The starting design was a nanobody of 114 residues, paired with adenosylcobinamide kinase from Eubacteriales, and it had no position on that target that could be modelled with confidence. Every outcome that follows is a prediction drawn from computed structures of the complex, and none was measured.

The target sequence: MIFITGGQAQGKTEFAYSFFQDKDIAAADGRCSGYGEALEAELILHLECYVLRLMQEGTDPAVFAGELIEKNGGAVVVADEIGCGIVPADAFAREYREKDGRVCQKIAAFSDEVYRVVCGLGSRIK

The starting nanobody: QVQLVESGGGLVQAEGSLRLSCLVSGDVGRHYTLGWYRQAPGKQREFVARIFPAGSIKYADSVRGRFTISKDNSKKTLYLQMGSLQPEDTAVYYCRLSNGRAYWGQGTQVTVSS

The two are predicted to dock like this:
Amino acid sequence: MIFITGGQAQGKTEFAYSFFQDKDIAAADGRCSGYGEALEAELILHLECYVLRLMQEGTDPAVFAGELIEKNGGAVVVADEIGCGIVPADAFAREYREKDGRVCQKIAAFSDEVYRVVCGLGSRIK
Amino acid sequence: QVQLVESGGGLVQAEGSLRLSCLVSGDVGRHYTLGWYRQAPGKQREFVARIFPAGSIKYADSVRGRFTISKDNSKKTLYLQMGSLQPEDTAVYYCRLSNGRAYWGQGTQVTVSS
């Protein structure tokens, strides 16, 4: 697994596609794709959106992270950083920050390579 | 390094069958996706079939029910059993492995005559 993280609009998606060198990628997007699609995807975009959707449905996002590792451990996974800056006042937003952070830690610990993308430049941090 | 070597291509008549093999060598890790792609003359490379690490399988709609993908982990070999072949199946067939990085074989020619 390769895990790619960084701020919103930093070029993470373009960086992720550089690992494939082809046009026919099975991609899943956490903004709109089903959870089952992520288990059968080569590229998983917006992992933080899968975490948010699972929380809203009352499901533990860590269970989904465990399924990704077990069933699709060869994927490239992209997530926006959401845990930076001022701590949110809203209780749900604080819980989201915490749960997303734990999911990203689990994915990063499993991954063979971890990158942080800043201004279109990928830095290997693992 | 990871290497993929395809074999079993050739000339076959329409409605015929062919079995492709792909030998996987090198350190691919524990979690990888294996698949077959094809490129017809003058066309872009297209997806044919894929096996995910947990053993789930996907087919392109154009080959569903005619082609069967399988693997033998002990022999590190991926297979594509192609049945009911048509002239439109004529292409170079490529083996692909993804473990976060994509690896490609050099391809094997399949030609289906009418």

Numbering runs sequentially along each chain, without an antibody scheme. Substitutions were always in the nanobody, and each mutant was compared with its parent, the best design up to that point.

Under G100Q, the interface was predicted to become weaker. This put a long, polar side chain into CDR3 where there had been none. Neither mutant nor parent settled into a reliable pose, so no contact could explain the difference, and the starting design remained the parent.

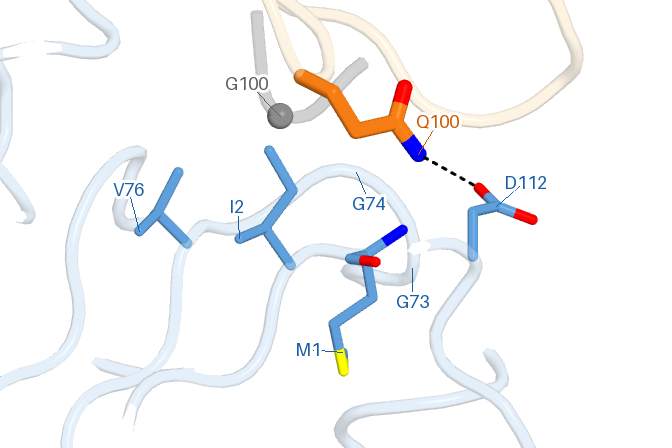
G100Q near target M1, I2, G74 and D112, with the old side chain in gray, the new one in orange and target residues in blue. Throughout, dashed lines are the polar contacts of just the one model drawn; some don't hold up in repeat predictions, and the text doesn't count them.

Next came F52E with R96L, computed as probably looser than the parent. CDR2 traded an aromatic ring for an acid, and CDR3 lost a positive charge. The placement stayed uncertain, leaving no structural account of either change, and both were dropped.

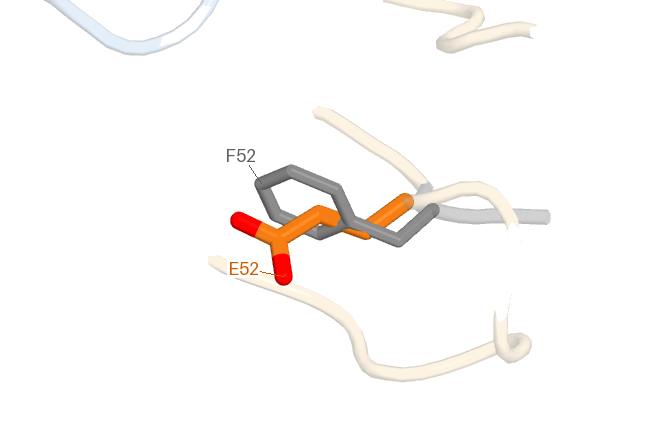
F52E, with the old binder laid onto the new pose and no target residue near enough to draw.

For T33H, the predicted interaction with the target benefited, and the nanobody now had a well-defined pose. In CDR1, H33 hydrogen-bonded to the backbone of target E40 and rested against target E42. Histidine reaches farther than threonine and combines a flat face with polar nitrogens, which plausibly let it do both jobs. This mutant became the parent.

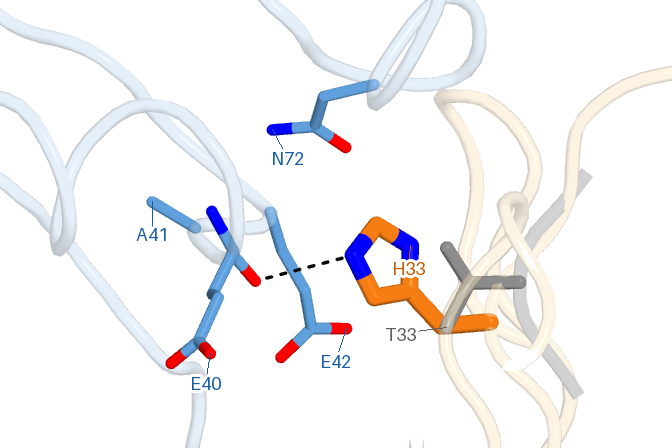
T33H beside target E40, A41, E42 and N72.

Swapping in N99Q and A102F gave a weaker predicted binder. CDR3 position 99 only grazed target G74, before and after. A102 had lain against target F20 and made a backbone hydrogen bond with target F19. Phenylalanine spread over target F20, Q21, D22, I25 and E42, but that bond disappeared. Binder Y37 and R50 also picked up target D24. Wider contact may have come at the cost of backbone pairing, and the pair was discarded.

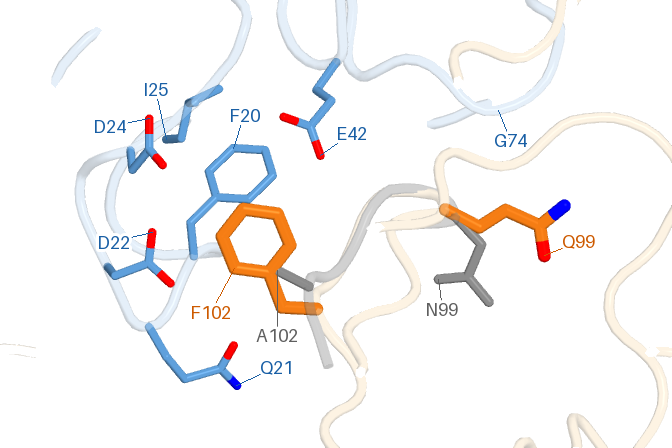
A102F and N99Q with target F20, Q21, D22, I25, E42 and G74.

The computed consequence of F52W with G100D was greatly weakened binding. In the parent, binder F52 leaned on target E40, and binder G100 paired its backbone with target G74. The mutant had no dependable pose. A larger ring might have crowded the site, or the new acid might have been unwelcome on an acidic surface, but the two could not be separated.

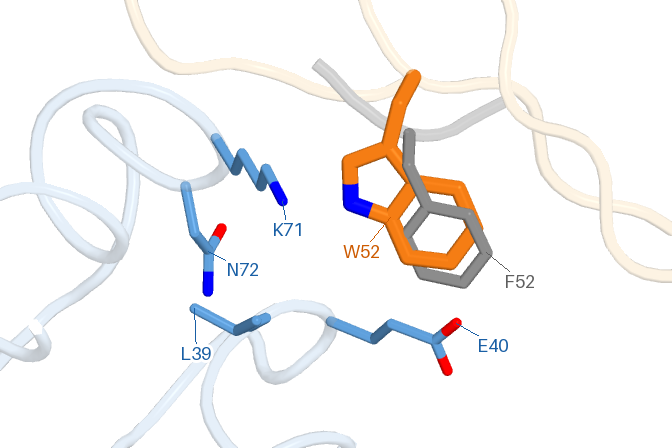
F52W, laid onto the earlier design's pose, near target L39, E40, K71 and N72.

With F52G and G100Q, the modelled hold on the target tightened greatly. Removing the ring left position 52 scarcely in contact with target E40. Q100 kept the backbone bond with target G74, nestled against target M1, I2 and G74, and hydrogen-bonded to target D112 and the backbone of M1. Binder H31 and R45 gained bonds to the backbones of target G73 and Q21, respectively, and binder R50 came against target A26.

Glutamine's uncharged amide can both donate and accept hydrogen bonds, which seemed to suit this spot. Yet G100Q alone had set back the starting design, so any benefit apparently depended on the rest of the nanobody. This mutant could not divide the credit, and both substitutions went forward.

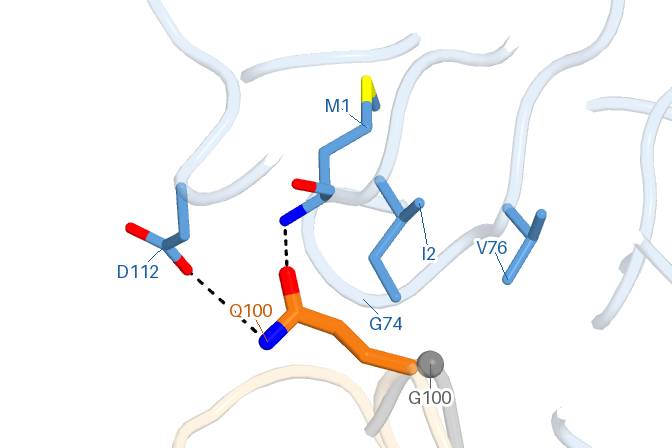
G100Q among target M1, I2, G74, V76 and D112.

Under N99R and R101E, the predicted interface became much weaker. Position 99 still only brushed target G74. Its CDR3 neighbour R101 had rested on target F19 and formed a salt bridge with target E113, and glutamate kept only the contact with F19. Binder S98 also shifted from target F20 toward E42. Reversing the charge beside an acid was the likelier cause, though it was not tested alone.

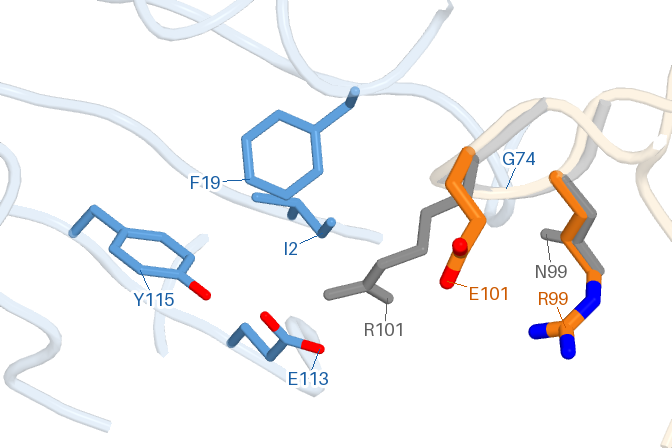
R101E and N99R with target I2, F19, G74, E113 and Y115.

The pairing of S98W and Q100D came out as probably far looser than the parent. In CDR3, S98 had touched target F20 and hydrogen-bonded to target E42. Tryptophan covered target F19, F20, E42 and V76 and bonded to the backbone of target G74 instead. D100 lost glutamine's hold on target M1 and set a negative charge near target D112. Despite new contacts at binder H33 and P53, binder H31, R45 and R101 each lost one. Repulsion and displacement by the large ring could both have contributed.

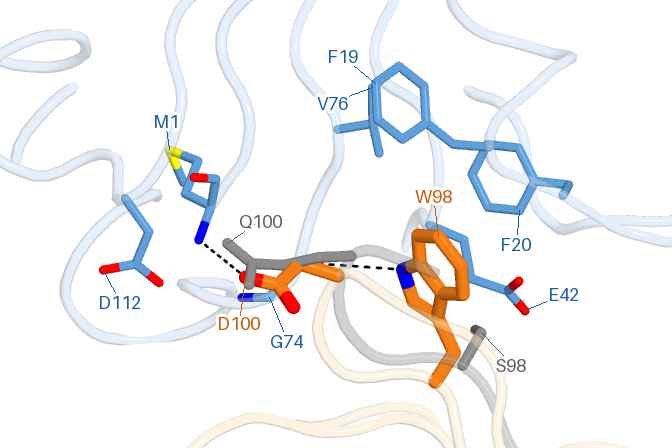
Q100D and S98W with target M1, F19, F20, E42, G74, V76 and D112.

With P53N and Q100A, the computed interaction suffered. In CDR2, P53 had only skimmed the target, whereas asparagine bonded to the backbone of target K71, and binder A54 now lay against target E40. A100 kept the backbone pairing with target G74 and touched target I2, but had no amide to offer target M1 or D112. The CDR2 gains apparently did not cover that loss.

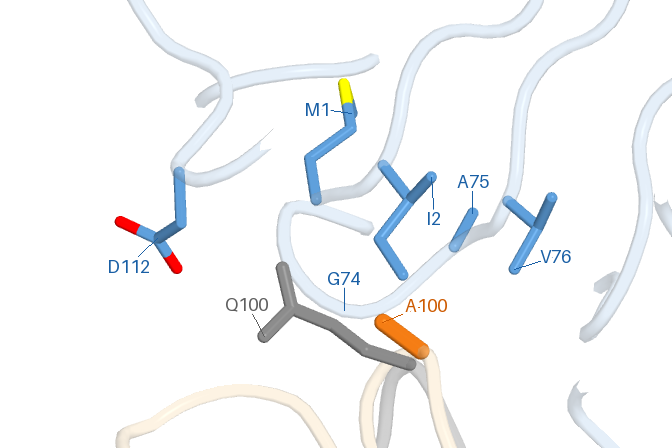
Q100A near target M1, I2, G74, V76 and D112.

Swapping in R50N and S98G left a much weaker predicted binder, with no trustworthy pose. In the parent, R50 of CDR2 lay on target A26, while binder S98 touched target F20 and bonded to target E42. The mutant gave up a positive charge and a hydroxyl on a face that met several acids, and either loss could have mattered.

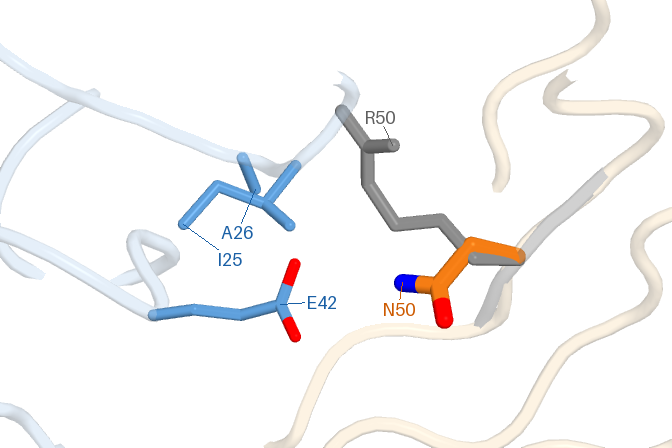
R50N, laid onto the earlier design's pose, near target I25, A26 and E42.

The predicted consequence of H31R with Q100V was sharply weakened binding, and again the pose was unresolved. In CDR1, H31 had fitted against target K71, N72 and G73 while bonding to the backbones of target E70 and G73. A long, flexible arginine may have been a poor copy of that compact ring, and valine had no polar group to replace the amide of binder Q100.

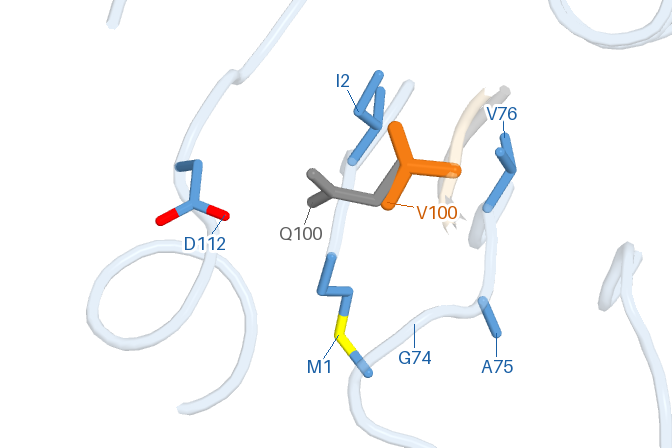
Q100V near target M1, I2, G74, A75 and D112.

With G52A and R96H, the hold on the target was expected to loosen greatly, and no clear placement emerged. Binder G52 had hardly touched target E40, while binder R96 made a salt bridge with target E42. Histidine is shorter and mostly uncharged, so it probably could not sustain that bridge, although a cost from the added methyl at 52 could not be excluded.

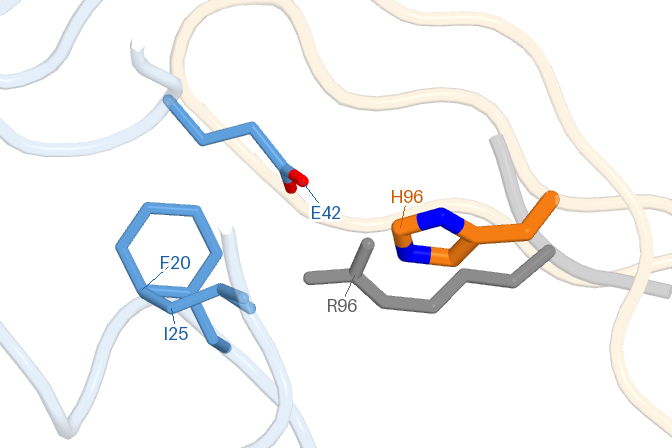
R96H near target F20, I25 and E42.

Under H31I and S98I, the modelled interface became far weaker, and the pose was no longer credible. Both substitutions put a branched hydrocarbon where a polar residue had made hydrogen bonds, H31 to the backbones of target E70 and G73, and S98 to target E42. Losing those bonds was a reasonable explanation, though neither position could be singled out.

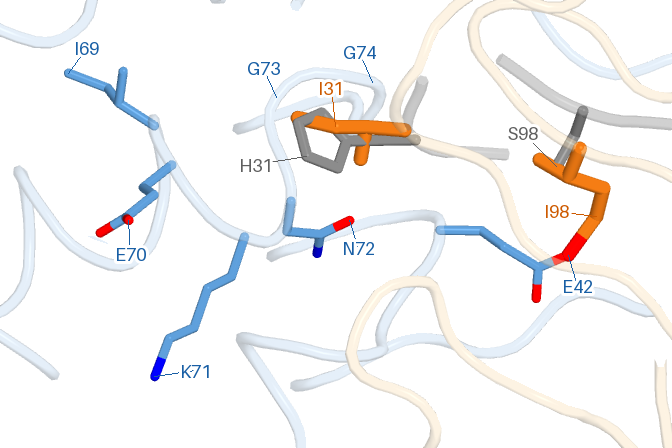
H31I and S98I with target E42, E70, K71, N72, G73 and G74.

Then came A54S with N99S, computed as probably tighter than the parent. In CDR2, A54 had bonded to target E40 through its own backbone, whereas serine bonded through its side chain, a small hydroxyl well suited to a carboxylate. Position 99 went on merely grazing target G74. The contacts pointed toward position 54 without proving it, and both serines were carried into the new parent.

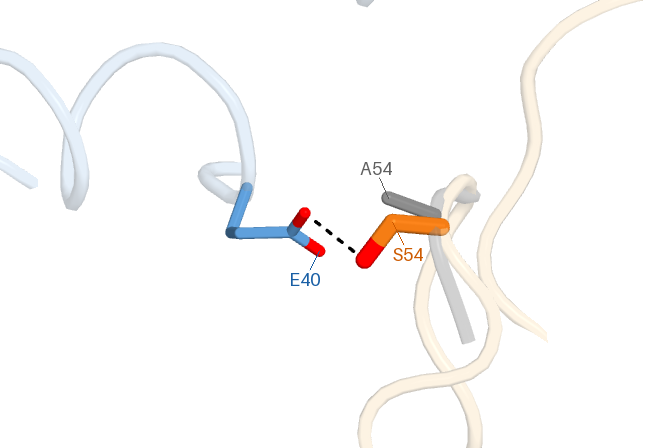
A54S beside target E40.

For S98T with Q100G, the predicted interaction suffered. Threonine kept serine's hydrogen bond to target E42 and added contact with target F20 and E42. Glycine retained only the backbone pairing with target G74. Binder R50 gained a salt bridge to target E42 and binder W104 met target F20 and D22, while binder H33 left target A41. Those gains seemed not to make up for the missing glutamine.

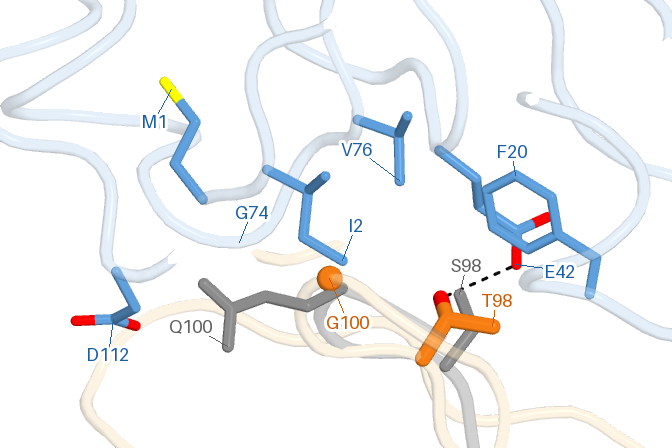
Q100G and S98T with target M1, I2, F20, E42, G74 and D112.

Swapping in R101F and A102V produced a far weaker predicted binder that could not be placed reliably. Phenylalanine had no charge to continue the salt bridge from binder R101 to target E113. Valine added a branch where binder A102 lay against target F20 and paired backbones with target F19. Either change might have unsettled this stretch of CDR3.

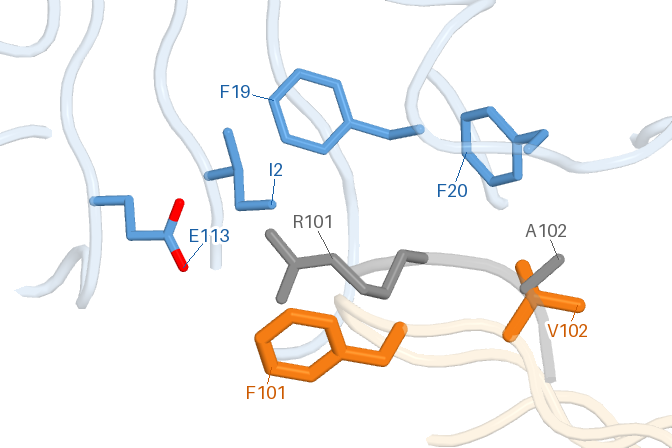
A102V and R101F near target I2, F19, F20 and E113.

The computed consequence of Q100G on its own was weakened binding. The backbone bond with target G74 survived, but the side-chain contacts with target M1, I2, G74 and D112 vanished, as did the bond from binder H31 to target G73. This isolated the glutamine and showed that, in this parent, it contributed to the predicted binding.

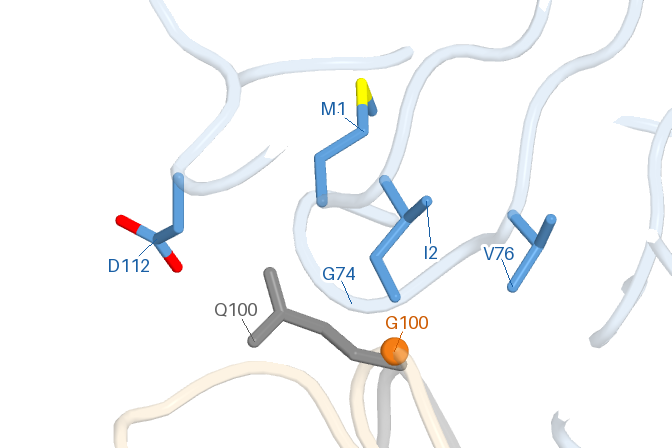
Q100G near target M1, I2, G74, V76 and D112.

With R101Y, the predicted hold loosened greatly. Tyrosine still lay on target F19, added target I2 and hydrogen-bonded to target E113, but the salt bridge was gone. Binder R50 and P53 gained contacts, while binder H31, R45 and Q100 lost some. A neutral hydrogen bond was apparently no substitute for the charge pair.

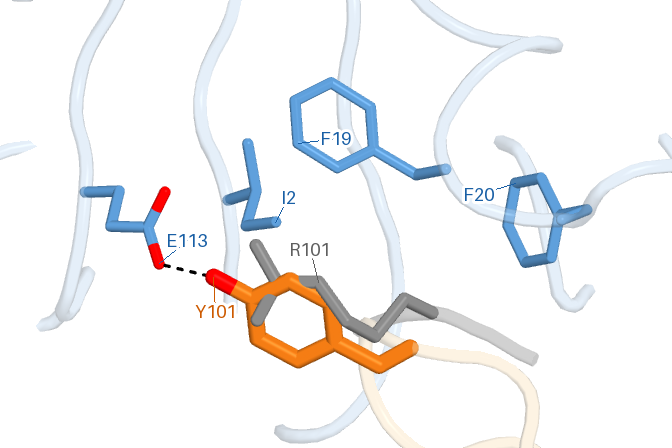
R101Y beside target I2, F19, F20 and E113.

Under R101S, the interface was predicted to become much weaker, and no convincing pose remained. Serine offered neither the length to lie along target F19 nor a charge for target E113. Together with the glutamate, phenylalanine and tyrosine mutants, this suggested that the position needed a long, positive side chain.

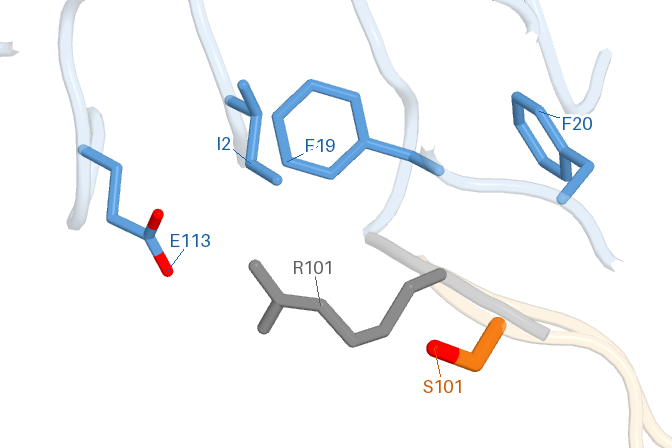
R101S near target I2, F19, F20 and E113.

The best design overall was the A54S and N99S mutant, which also carried T33H, F52G and G100Q. It had a confidently modelled interface and was predicted to bind far better than the starting nanobody.

Its sequence: QVQLVESGGGLVQAEGSLRLSCLVSGDVGRHYHLGWYRQAPGKQREFVARIGPSGSIKYADSVRGRFTISKDNSKKTLYLQMGSLQPEDTAVYYCRLSSQRAYWGQGTQVTVSS

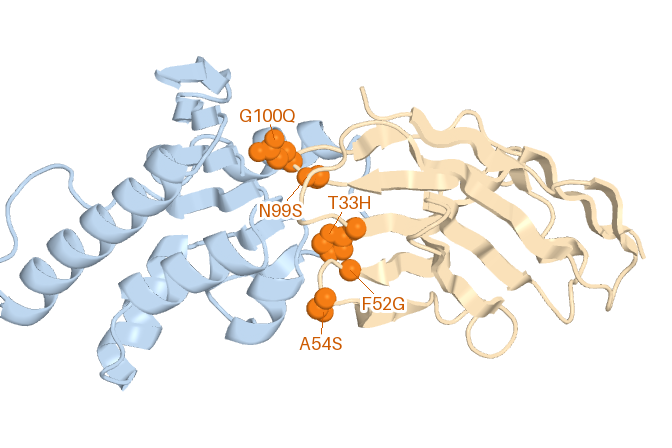
The whole final complex, with the target in pale blue, the binder in pale orange and side chains that differ from the start as orange spheres.

What the predictions favored was a binder that met this target's acids with positive charges or hydrogen-bond donors and paired with its exposed backbone. The clearest evidence came from single substitutions. Binder position 101 favored arginine, across target F19 and bridged to E113. Position 33 favored histidine over threonine, against target E40 and E42. Once the pose was established, position 100 favored glutamine, reaching target M1 and D112 while its backbone paired with G74.

The evidence elsewhere came from paired substitutions and was less certain. It favored histidine at binder 31 against target E70 to G73, arginine at 96 and serine at 98 for target E42, serine at 54 for target E40, glycine at 52, and a small alanine at 102 beside target F19 and F20. Binder R50 rested on target A26, and position 99 hardly took part. The framework residues Y37, R45, F47 and W104, which met target Q21 and D24, were never varied, nor was binder S56 at target E40.

The predictions argued against acids facing target D112 or E113, against hydrocarbons in place of the hydrogen-bonding side chains, and against large rings at binder 52, 98 or 102. Covering more of the target did not rescue the mutants that gave up a salt bridge or a well-placed hydrogen bond.